# Mutating a nanobody against a gelsolin-like protein

The target is a gelsolin-like domain-containing protein from Candidatus Lokiarchaeota archaeon.

Target sequence: MTNEHQIIENEKKENILVFQLNAILEKFDEIDMTKSTLFSELLYHDLVLFFVDPKHKAVWIWKGRGATTRMKFLAAQLAPTIRDRYGIDYTIISVDDGEEPLDFKKCAGLA

Starting nanobody, numbered sequentially: QVQLVESGGGLVQAGDSLRLACAASGITISRYAMGWFRQAPGKEREYIARIIVIVNLTYYADSVKGRYTISRDNAKNTAYLQMNSLKPEDTANYYCAARRGSKGGYDEDDFQYWGQGTQVTVSS

Predicted starting complex, target first:
Amino acid sequence: MTNEHQIIENEKKENILVFQLNAILEKFDEIDMTKSTLFSELLYHDLVLFFVDPKHKAVWIWKGRGATTRMKFLAAQLAPTIRDRYGIDYTIISVDDGEEPLDFKKCAGLA
Amino acid sequence: QVQLVESGGGLVQAGDSLRLACAASGITISRYAMGWFRQAPGKEREYIARIIVIVNLTYYADSVKGRYTISRDNAKNTAYLQMNSLKPEDTANYYCAARRGSKGGYDEDDFQYWGQGTQVTVSS
């Protein structure tokens, strides 16, 4: 195990991308994490977020408890576009606010 | 120590506009949701607007939608409430509040920091 291998592993852990659903414009926008401190601080109840998670090979759709039916529908429509662009072999997984699985909690810094 | 200081209240005529400011110290508002509440005499405090600063999303109560605009200036660490087409029923003490984190809702109890309030009085 070389220092180069360890650096690559660390960079993979730091390559989580987060997008927010923009329901008005029916698109997704990347959240600039350099202005945010923690992924867990993004989990506002009125948002739908997409986490592109290389460690778990997943595109997580985190659905805040305040998300409307229209927002949830749009997220389901847009998630394949995110997967195809950022993680073609990744699994799309829906996550409800308050019912987060352990692997998502690790991704979002909740566990 | 955290302080939120409201300013910009006053006595105005129906139909007028006012801009309230909420200057924050001890927190960086870009990491917070900033909210505005109001309380008319003898009534419960009413949640009226919020901005989730990190994602630049705004929300308004139906009673003020279309007339009020919440905004912020991160460089000045200040949130604003632009109030247009004011009505006598908008007369209230207006409070700025701040919260961090995603747990809970946007009820009074979910906000960690509060300003002292600024009075807005709208005469007919």
């Amino acid at each position: 195990m070389t220092n180069e291998h360890q650096i690559i592993e660390n960079e993979k852990k730091e390559n989580i991308l987060v997008f927010q659903l923009n329901a008005i414009l029916e698109k997704f926008d990347e959240i600039d994490m350099t202005k945010s401190t923690l992924f867990s601080e993004l989990l506002y109840h009125d948002l739908v977020l997409f986490f592109v998670d290389p460690k778990h090979k997943a595109v997580w759709i985190w659905k805040g408890r305040g998300a409307t039916t229209r927002m949830k529908f749009l997220a389901a429509q847009l998630a394949p576009t995110i997967r195809d662009r950022y993680g073609i072999d990744y699994t799309i997984i829906s996550v409800d606010d308050g019912e987060e699985p352990l692997d998502f909690k690790k991704c979002a810094g909740l566990a | 120590q955290v302080q939120l200081v409201e300013s910009g209240g006053g006595l105005v005529q129906a139909g007028d506009s006012l801009r309230l400011a909420c200057a924050a110290s001890g927190i960086t508002i870009s990491r917070y949701a900033m909210g505005w509440f109001r309380q008319a005499p003898g009534k419960e405090r009413e949640y009226i607007a919020r901005i989730i600063v990190i994602v630049n999303l705004t929300y308004y109560a139906d009673s003020v939608k279309g007339r009020y605009t919440i905004s912020r200036d991160n460089a000045k660490n200040t949130a604003y409430l632009q109030m247009n087409s004011l009505k006598p029923e908008d007369t209230a003490n207006y409070y700025c509040a701040a919260r961090r984190g995603s747990k809970g809702g946007y009820d009074e109890d979910d906000f960690q920091y509060w300003g002292q309030g600024t009075q807005v009085t709208v005469s007919s």

Every structure here is predicted, and every verdict on binding is computed from those structures, not measured.

## Leu57Glu + Tyr59Trp + Tyr106His

Q: What do two CDR2 mutations and one in CDR3 do?

A: They are expected to enhance affinity, and become the baseline. Glu57 still touches target Leu47 and adds a hydrogen bond to Gln20. Both tyrosines' hydrogen bonds to target Asp46 go, but binder Arg50 and Ile52 now pack against it. His106 rests on target Arg65, and binder Arg31 pairs with Glu41. No mutation can take sole credit.

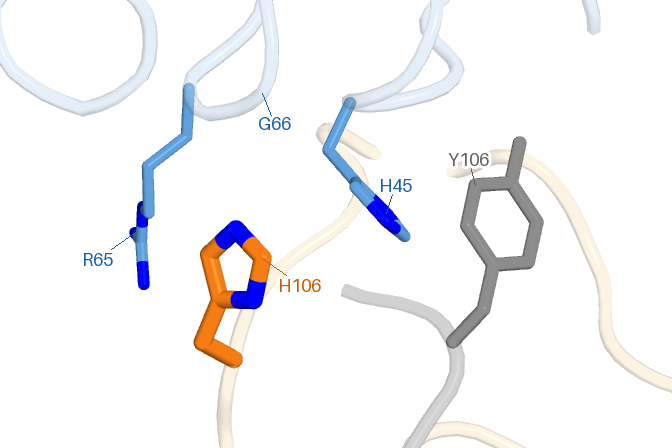
Tyr106His near target His45 and Arg65, old binder overlaid on the new pose, with the old side chain gray, the new orange and the target blue. Dashes in these pictures mark polar contacts in a single prediction; the text goes by what most predictions agree on, which may be fewer bonds.

## Ile52Val + Arg100Lys + Ser102Gly

Q: Can CDR2 and CDR3 take smaller side chains?

A: The mutant is far less likely to bind, by the model, which cannot place it reliably. In the baseline, Ile52 packs against target Tyr44, Asp46 and Leu47, and Arg100 pairs with Glu41. Shortening either might break those contacts.

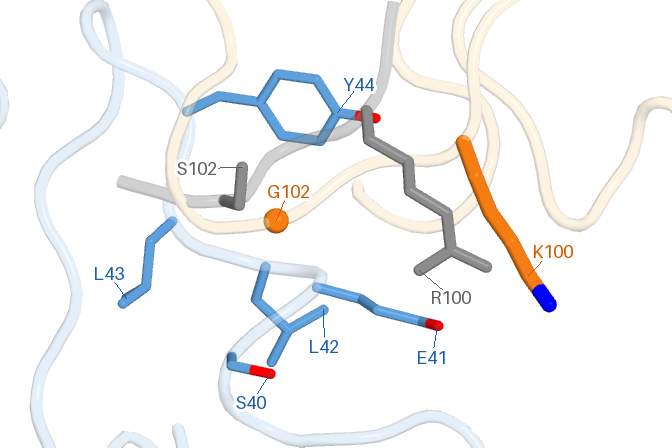
Ser102Gly and Arg100Lys near target Glu41 and Leu43.

## Gly101Arg + Gly104Arg + Gly105Arg

Q: What if three CDR3 glycines become arginines?

A: The swap is predicted to be harmless but no help, and is dropped. Arg101 packs against target Leu43, while the other two only graze Arg65. None finds an acidic partner.

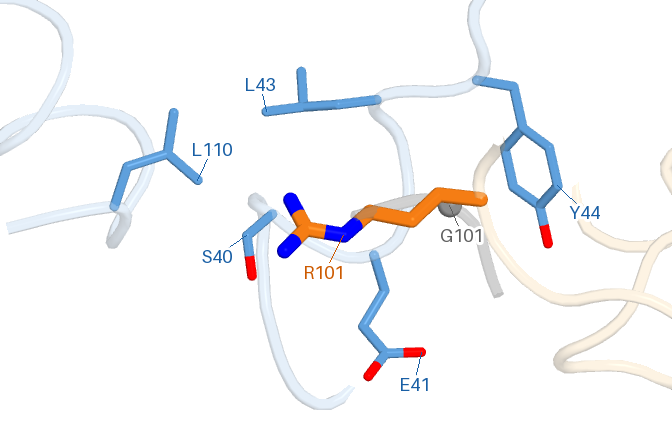
Gly101Arg near target Glu41, Leu43 and Tyr44.

## Arg50Thr

Q: How does threonine fare at this CDR2 position?

A: It underperforms badly in silico, leaving no dependable pose. Arg50 both packs against target Asp46 and forms a salt bridge with it. Short, neutral threonine probably cannot replace that anchor.

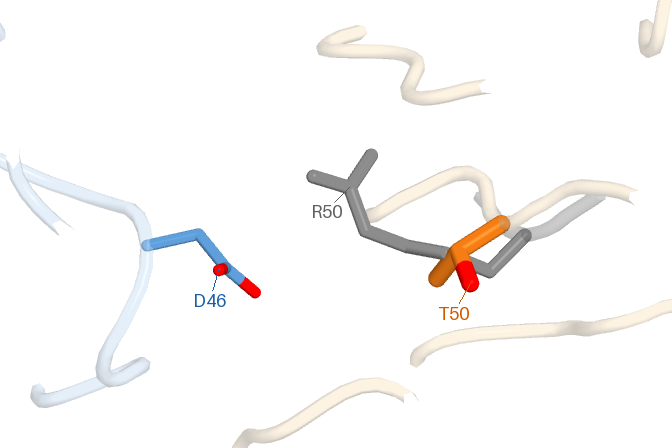
Arg50Thr beside target Asp46.

## Ser102Arg

Q: What does a lone arginine substitution do in CDR3?

A: It is predicted to be helpful and joins the baseline. Ser102 only brushes target Ser40 and Leu43. Arg102 forms salt bridges with target Asp97 and Glu100, packs against Leu43 and hydrogen-bonds to it backbone to backbone. Length and positive charge appear to suit this acidic patch.

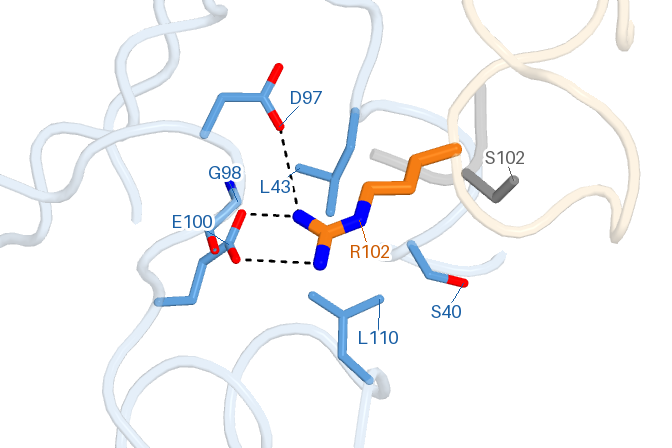
Ser102Arg with target Leu43, Asp97 and Glu100.

## Asp109Pro

Q: How does proline fare late in CDR3?

A: Predicted binding is essentially unchanged, and the baseline stays. Asp109's salt bridge to target Arg65 disappears with no replacement, so it seems dispensable here.

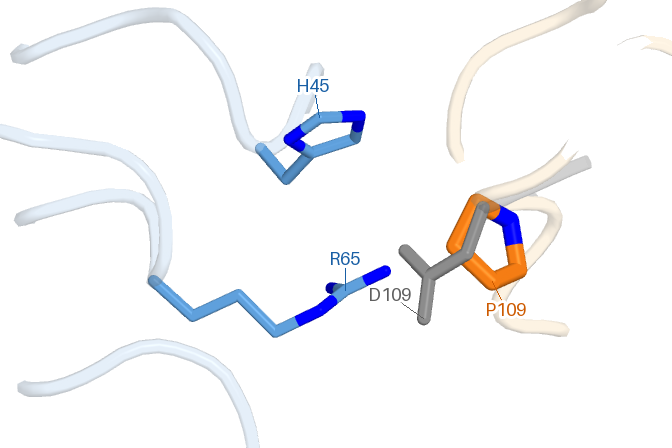
Asp109Pro near target His45 and Arg65.

## Ala33Asp + Glu57Met + Arg99Trp

Q: What about one mutation in each CDR?

A: The trio is expected to reduce affinity sharply, and no trustworthy complex emerges. Asp33 brings charge where alanine packs against target Tyr44, Met57 cannot copy glutamate's hydrogen bond to Gln20, and Trp99 cannot form a salt bridge with Asp46. Any could be responsible.

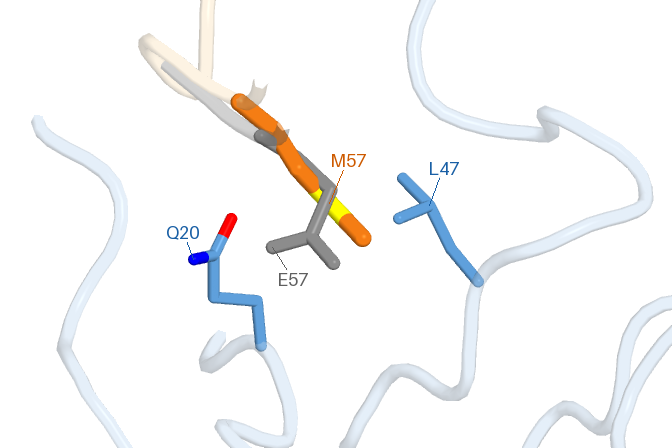
Glu57Met near target Gln20 and Leu47.

## Arg31Asn + Ile54Ala + Val55Tyr

Q: What follows from changing CDR1's arginine and two CDR2 hydrophobes?

A: Binding becomes much less likely, by the model, and the pose is uncertain. Asn31 lacks the charge that pairs with target Glu41. Ala54 may fall short of target Thr37 and Leu42, while Tyr55 may crowd valine's place against Gln20, Ile31 and Leu47.

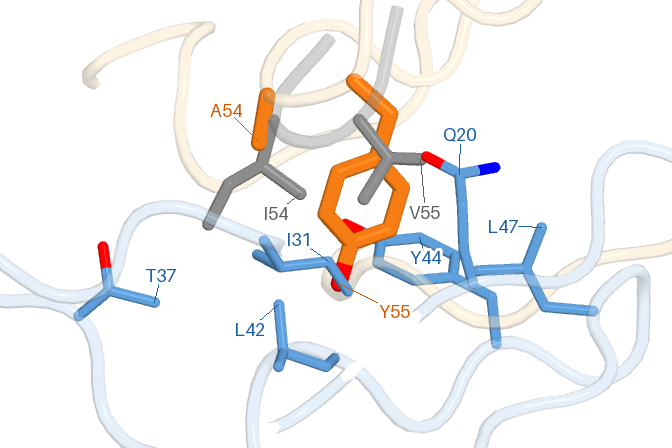
Val55Tyr and Ile54Ala overlaid on the earlier pose, near target Ile31, Leu42 and Leu47.

## Glu57Thr + His106Tyr

Q: What if CDR2 gains a threonine and CDR3 regains its tyrosine?

A: The pair underperforms in silico. Thr57 keeps the hydrogen bond to target Gln20 but leaves Leu47. His106 has no stable contact in this baseline, whereas Tyr106 engages target His45 and Asp46. However, binder Arg50 and Ile52 stop packing against Asp46, and Arg31 loses its backbone hydrogen bond to target Tyr44.

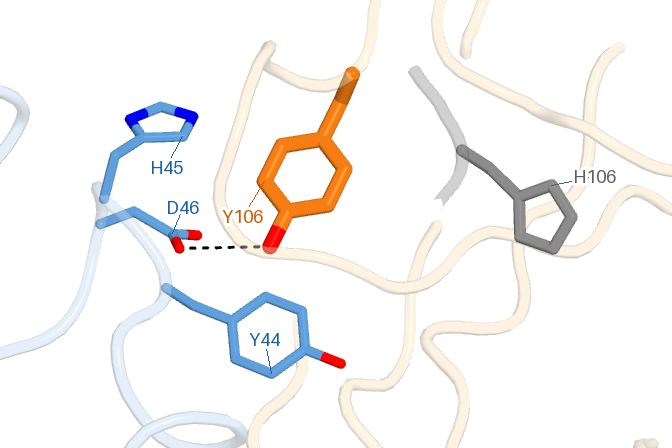
His106Tyr near target His45 and Asp46, old binder overlaid on the new pose.

## His106Tyr

Q: And the tyrosine alone?

A: It is predicted to be very harmful. Tyr106 packs against target His45, but the same Arg31, Arg50 and Ile52 contacts vanish. The larger ring may unsettle the interface around target Asp46. Comparison with the previous mutant suggests Thr57 softens the damage.

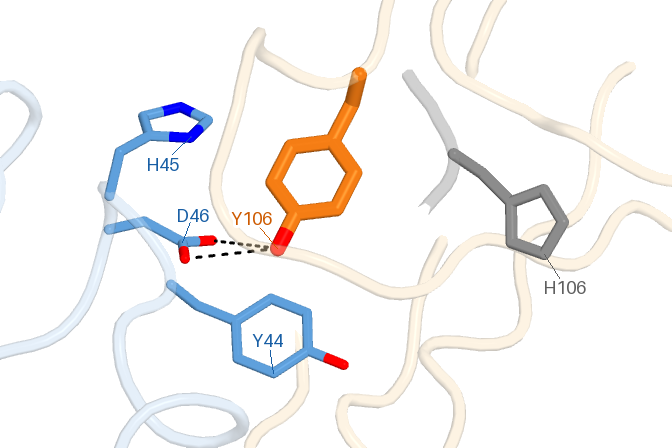
His106Tyr alone near target Tyr44, His45 and Asp46, old binder overlaid on the new pose.

## Gly101Ala + Gly105Asp

Q: How do alanine and aspartate fare in place of CDR3 glycines?

A: This mutant outperforms the baseline in silico and replaces it. Ala101 turns glancing contact into packing against target Glu41, Leu43 and Tyr44. Binder Asp105 forms a new salt bridge with target Lys105. Together they seem to outweigh binder Arg100's lost pairing with Glu41.

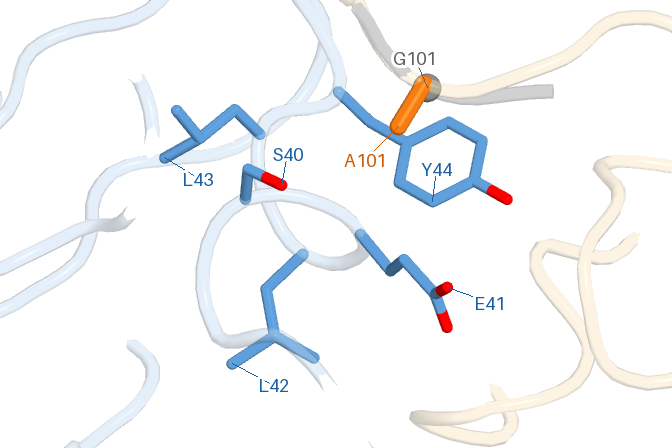
Gly101Ala with target Glu41, Leu43 and Tyr44.

## Ser30Arg + Glu57Thr

Q: What happens when Thr57 accompanies a CDR1 arginine?

A: The mutant is more likely to bind, by the model, and both mutations carry forward. Arg30 hydrogen-bonds to target Thr37, where serine has no lasting contact. Thr57 preserves glutamate's contacts with target Gln20 and Leu47, so charge seems unnecessary there. Either mutation may supply the gain.

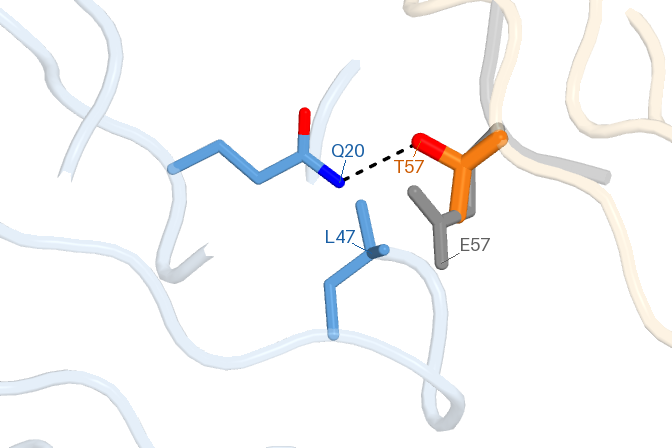
Glu57Thr with target Gln20 and Leu47.

## Arg100Gln + His106Tyr

Q: How does Tyr106 fare alongside a neutral residue 100 in CDR3?

A: Affinity is expected to fall. Gln100 skims target Tyr44 just as arginine does, and Tyr106 holds no contact. Binder Arg31, Arg50 and Ile52 lose the same contacts as before, again implicating the tyrosine.

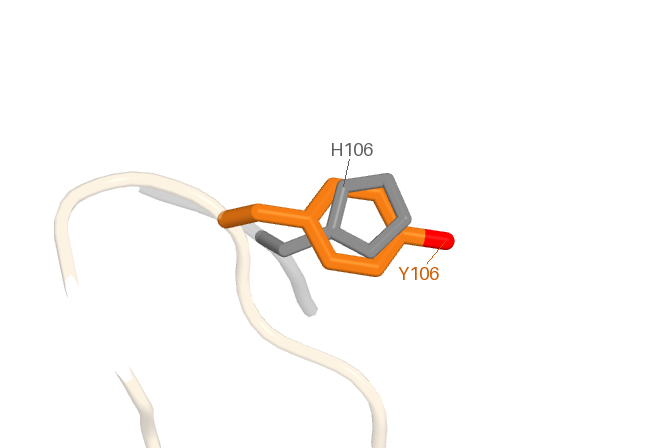
His106Tyr, with no target residue close enough to draw.

## Arg99Leu + Arg102Gly + Asp107Ser

Q: What if three CDR3 charges go?

A: The model predicts serious harm. Salt bridges disappear from Arg99 to target Asp46, from Arg102 to Asp97 and Glu100, and from Asp107 to Arg65. The pose shifts, and a restored bridge between binder Arg100 and target Glu41 apparently cannot compensate.

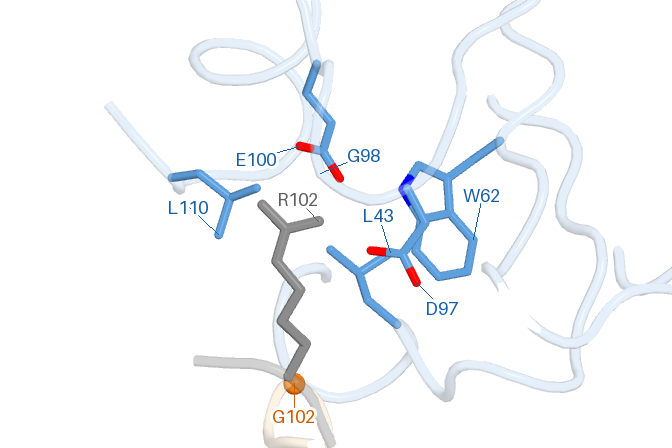
Arg102Gly near target Leu43, Asp97 and Glu100.

## Trp59Tyr + His106Tyr

Q: What do the original CDR2 and CDR3 tyrosines do together?

A: They underperform by a wide margin in silico. Unlike Trp59, Tyr59 packs against target Asp46 and hydrogen-bonds to its backbone. Yet binder Arg50 stops packing there, and Arg102 loses its backbone bond to target Leu43. Tyr106 is unfavorable alone, so Tyr59's share is unclear.

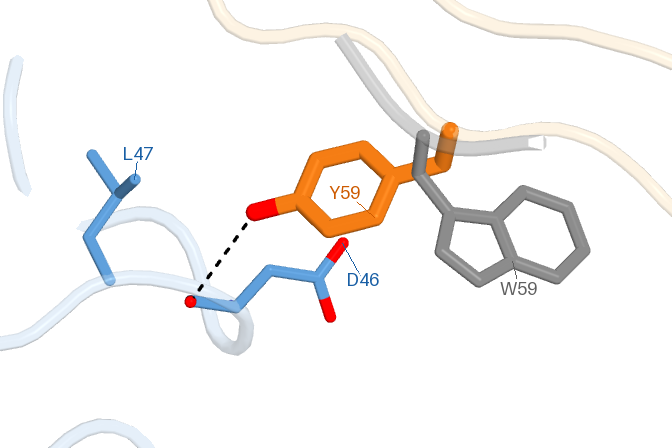
Trp59Tyr near target Asp46 and Leu47.

## Ala101Leu + Asp107Tyr

Q: How does CDR3 handle two bulkier residues?

A: A steep drop in affinity is expected, with no convincing pose. Tyr107 cannot keep aspartate's salt bridge to target Arg65. Leu101 might disturb alanine's fit against target Glu41 and Tyr44, but arginine is tolerated there in an earlier mutant, so size alone is a weak explanation.

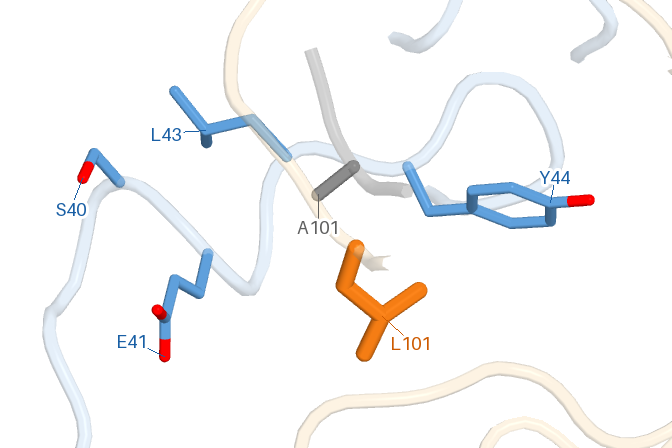
Ala101Leu near target Glu41 and Tyr44.

## Arg99Leu + Arg102Gly + Asp109Glu

Q: What if CDR3 loses two arginines and lengthens an aspartate?

A: The combination is predicted to be strongly harmful. The arginines' bridges to target Asp46, Asp97 and Glu100 go. Glu109 keeps aspartate's charge but loses its contacts with target His45 and Arg65. Binder Asp105 takes over Arg65 from Asp107, seemingly without making up the losses.

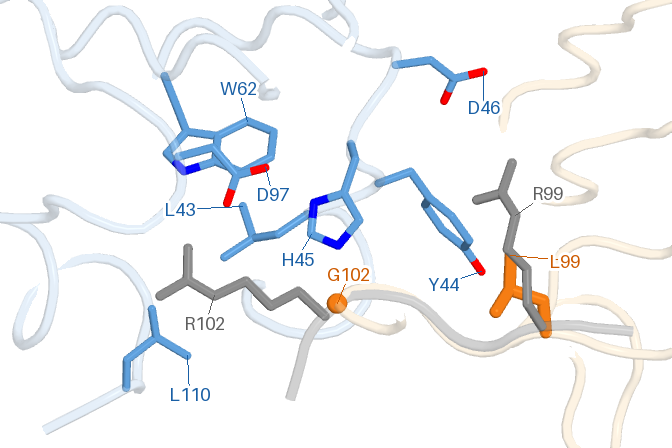
Arg102Gly and Arg99Leu near target Leu43, Asp46 and Asp97.

## Arg31Phe + Ala101Tyr + Arg102Ala

Q: What do two aromatics and an alanine do in CDR1 and CDR3?

A: By the model, this mutant is far less likely to bind and has no reliable pose. Phe31 and Ala102 cannot form the arginines' salt bridges to target Glu41, Asp97 and Glu100. Tyr101's own effect cannot be separated.

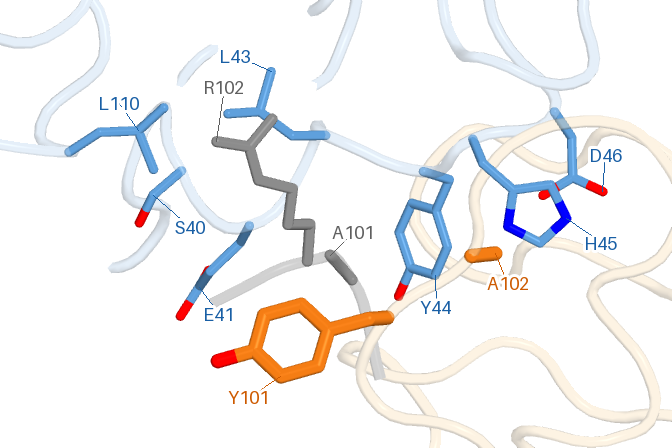
Arg102Ala and Ala101Tyr overlaid on the earlier pose, near target Glu41, Leu43 and Tyr44.

## Arg99Lys + Arg102Gly + Asp109Glu

Q: What if CDR3 residue 99 stays positive alongside Gly102 and Glu109?

A: The mutant falls far behind in silico, and its pose moves. Lys99 does not retain the bridge to target Asp46, Gly102 loses Asp97 and Glu100, and Glu109 again holds nothing. In this setting, keeping the charge at 99 appears insufficient.

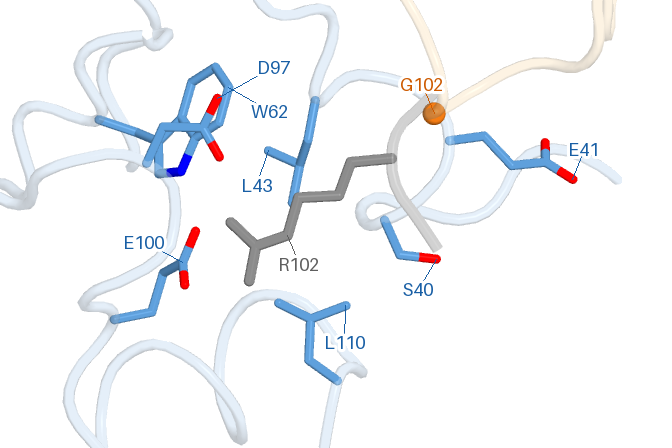
Arg102Gly near target Leu43, Asp97 and Glu100.

## The resulting design

The best design carries Ser30Arg + Leu57Thr + Tyr59Trp + Gly101Ala + Ser102Arg + Gly105Asp + Tyr106His. It far outperforms the start in silico, with a confidently modelled interface.

Final sequence: QVQLVESGGGLVQAGDSLRLACAASGITIRRYAMGWFRQAPGKEREYIARIIVIVNTTWYADSVKGRYTISRDNAKNTAYLQMNSLKPEDTANYYCAARRARKGDHDEDDFQYWGQGTQVTVSS

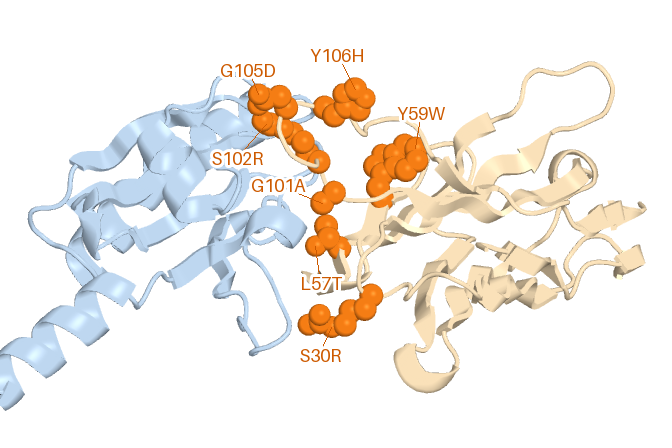
The final complex, target pale blue and binder pale orange, with side chains that differ from the start as orange spheres.

## What this target wants

The predictions favor arginines facing the target's acids: binder Arg50 and Arg99 at Asp46, Arg102 at Asp97 and Glu100, and Arg31 at Glu41. Single mutations support Arg50 and Arg102 most directly. Binder aspartates suit the basic residues, with Asp105 at target Lys105, and Asp107 and the apparently more dispensable Asp109 at Arg65.

The favored packing comes from binder Ala33, Ile52 and Ala101 around target Tyr44, Ile54 at Leu42, and Val55 at Ile31. Binder Thr57 and Arg30 supply hydrogen bonds to target Gln20 and Thr37.

The predictions argue against stripping the bridging arginines or adding positive charge without an acidic partner. They also favor histidine over tyrosine at binder position 106, where tyrosine repeatedly comes with lost packing around target Asp46.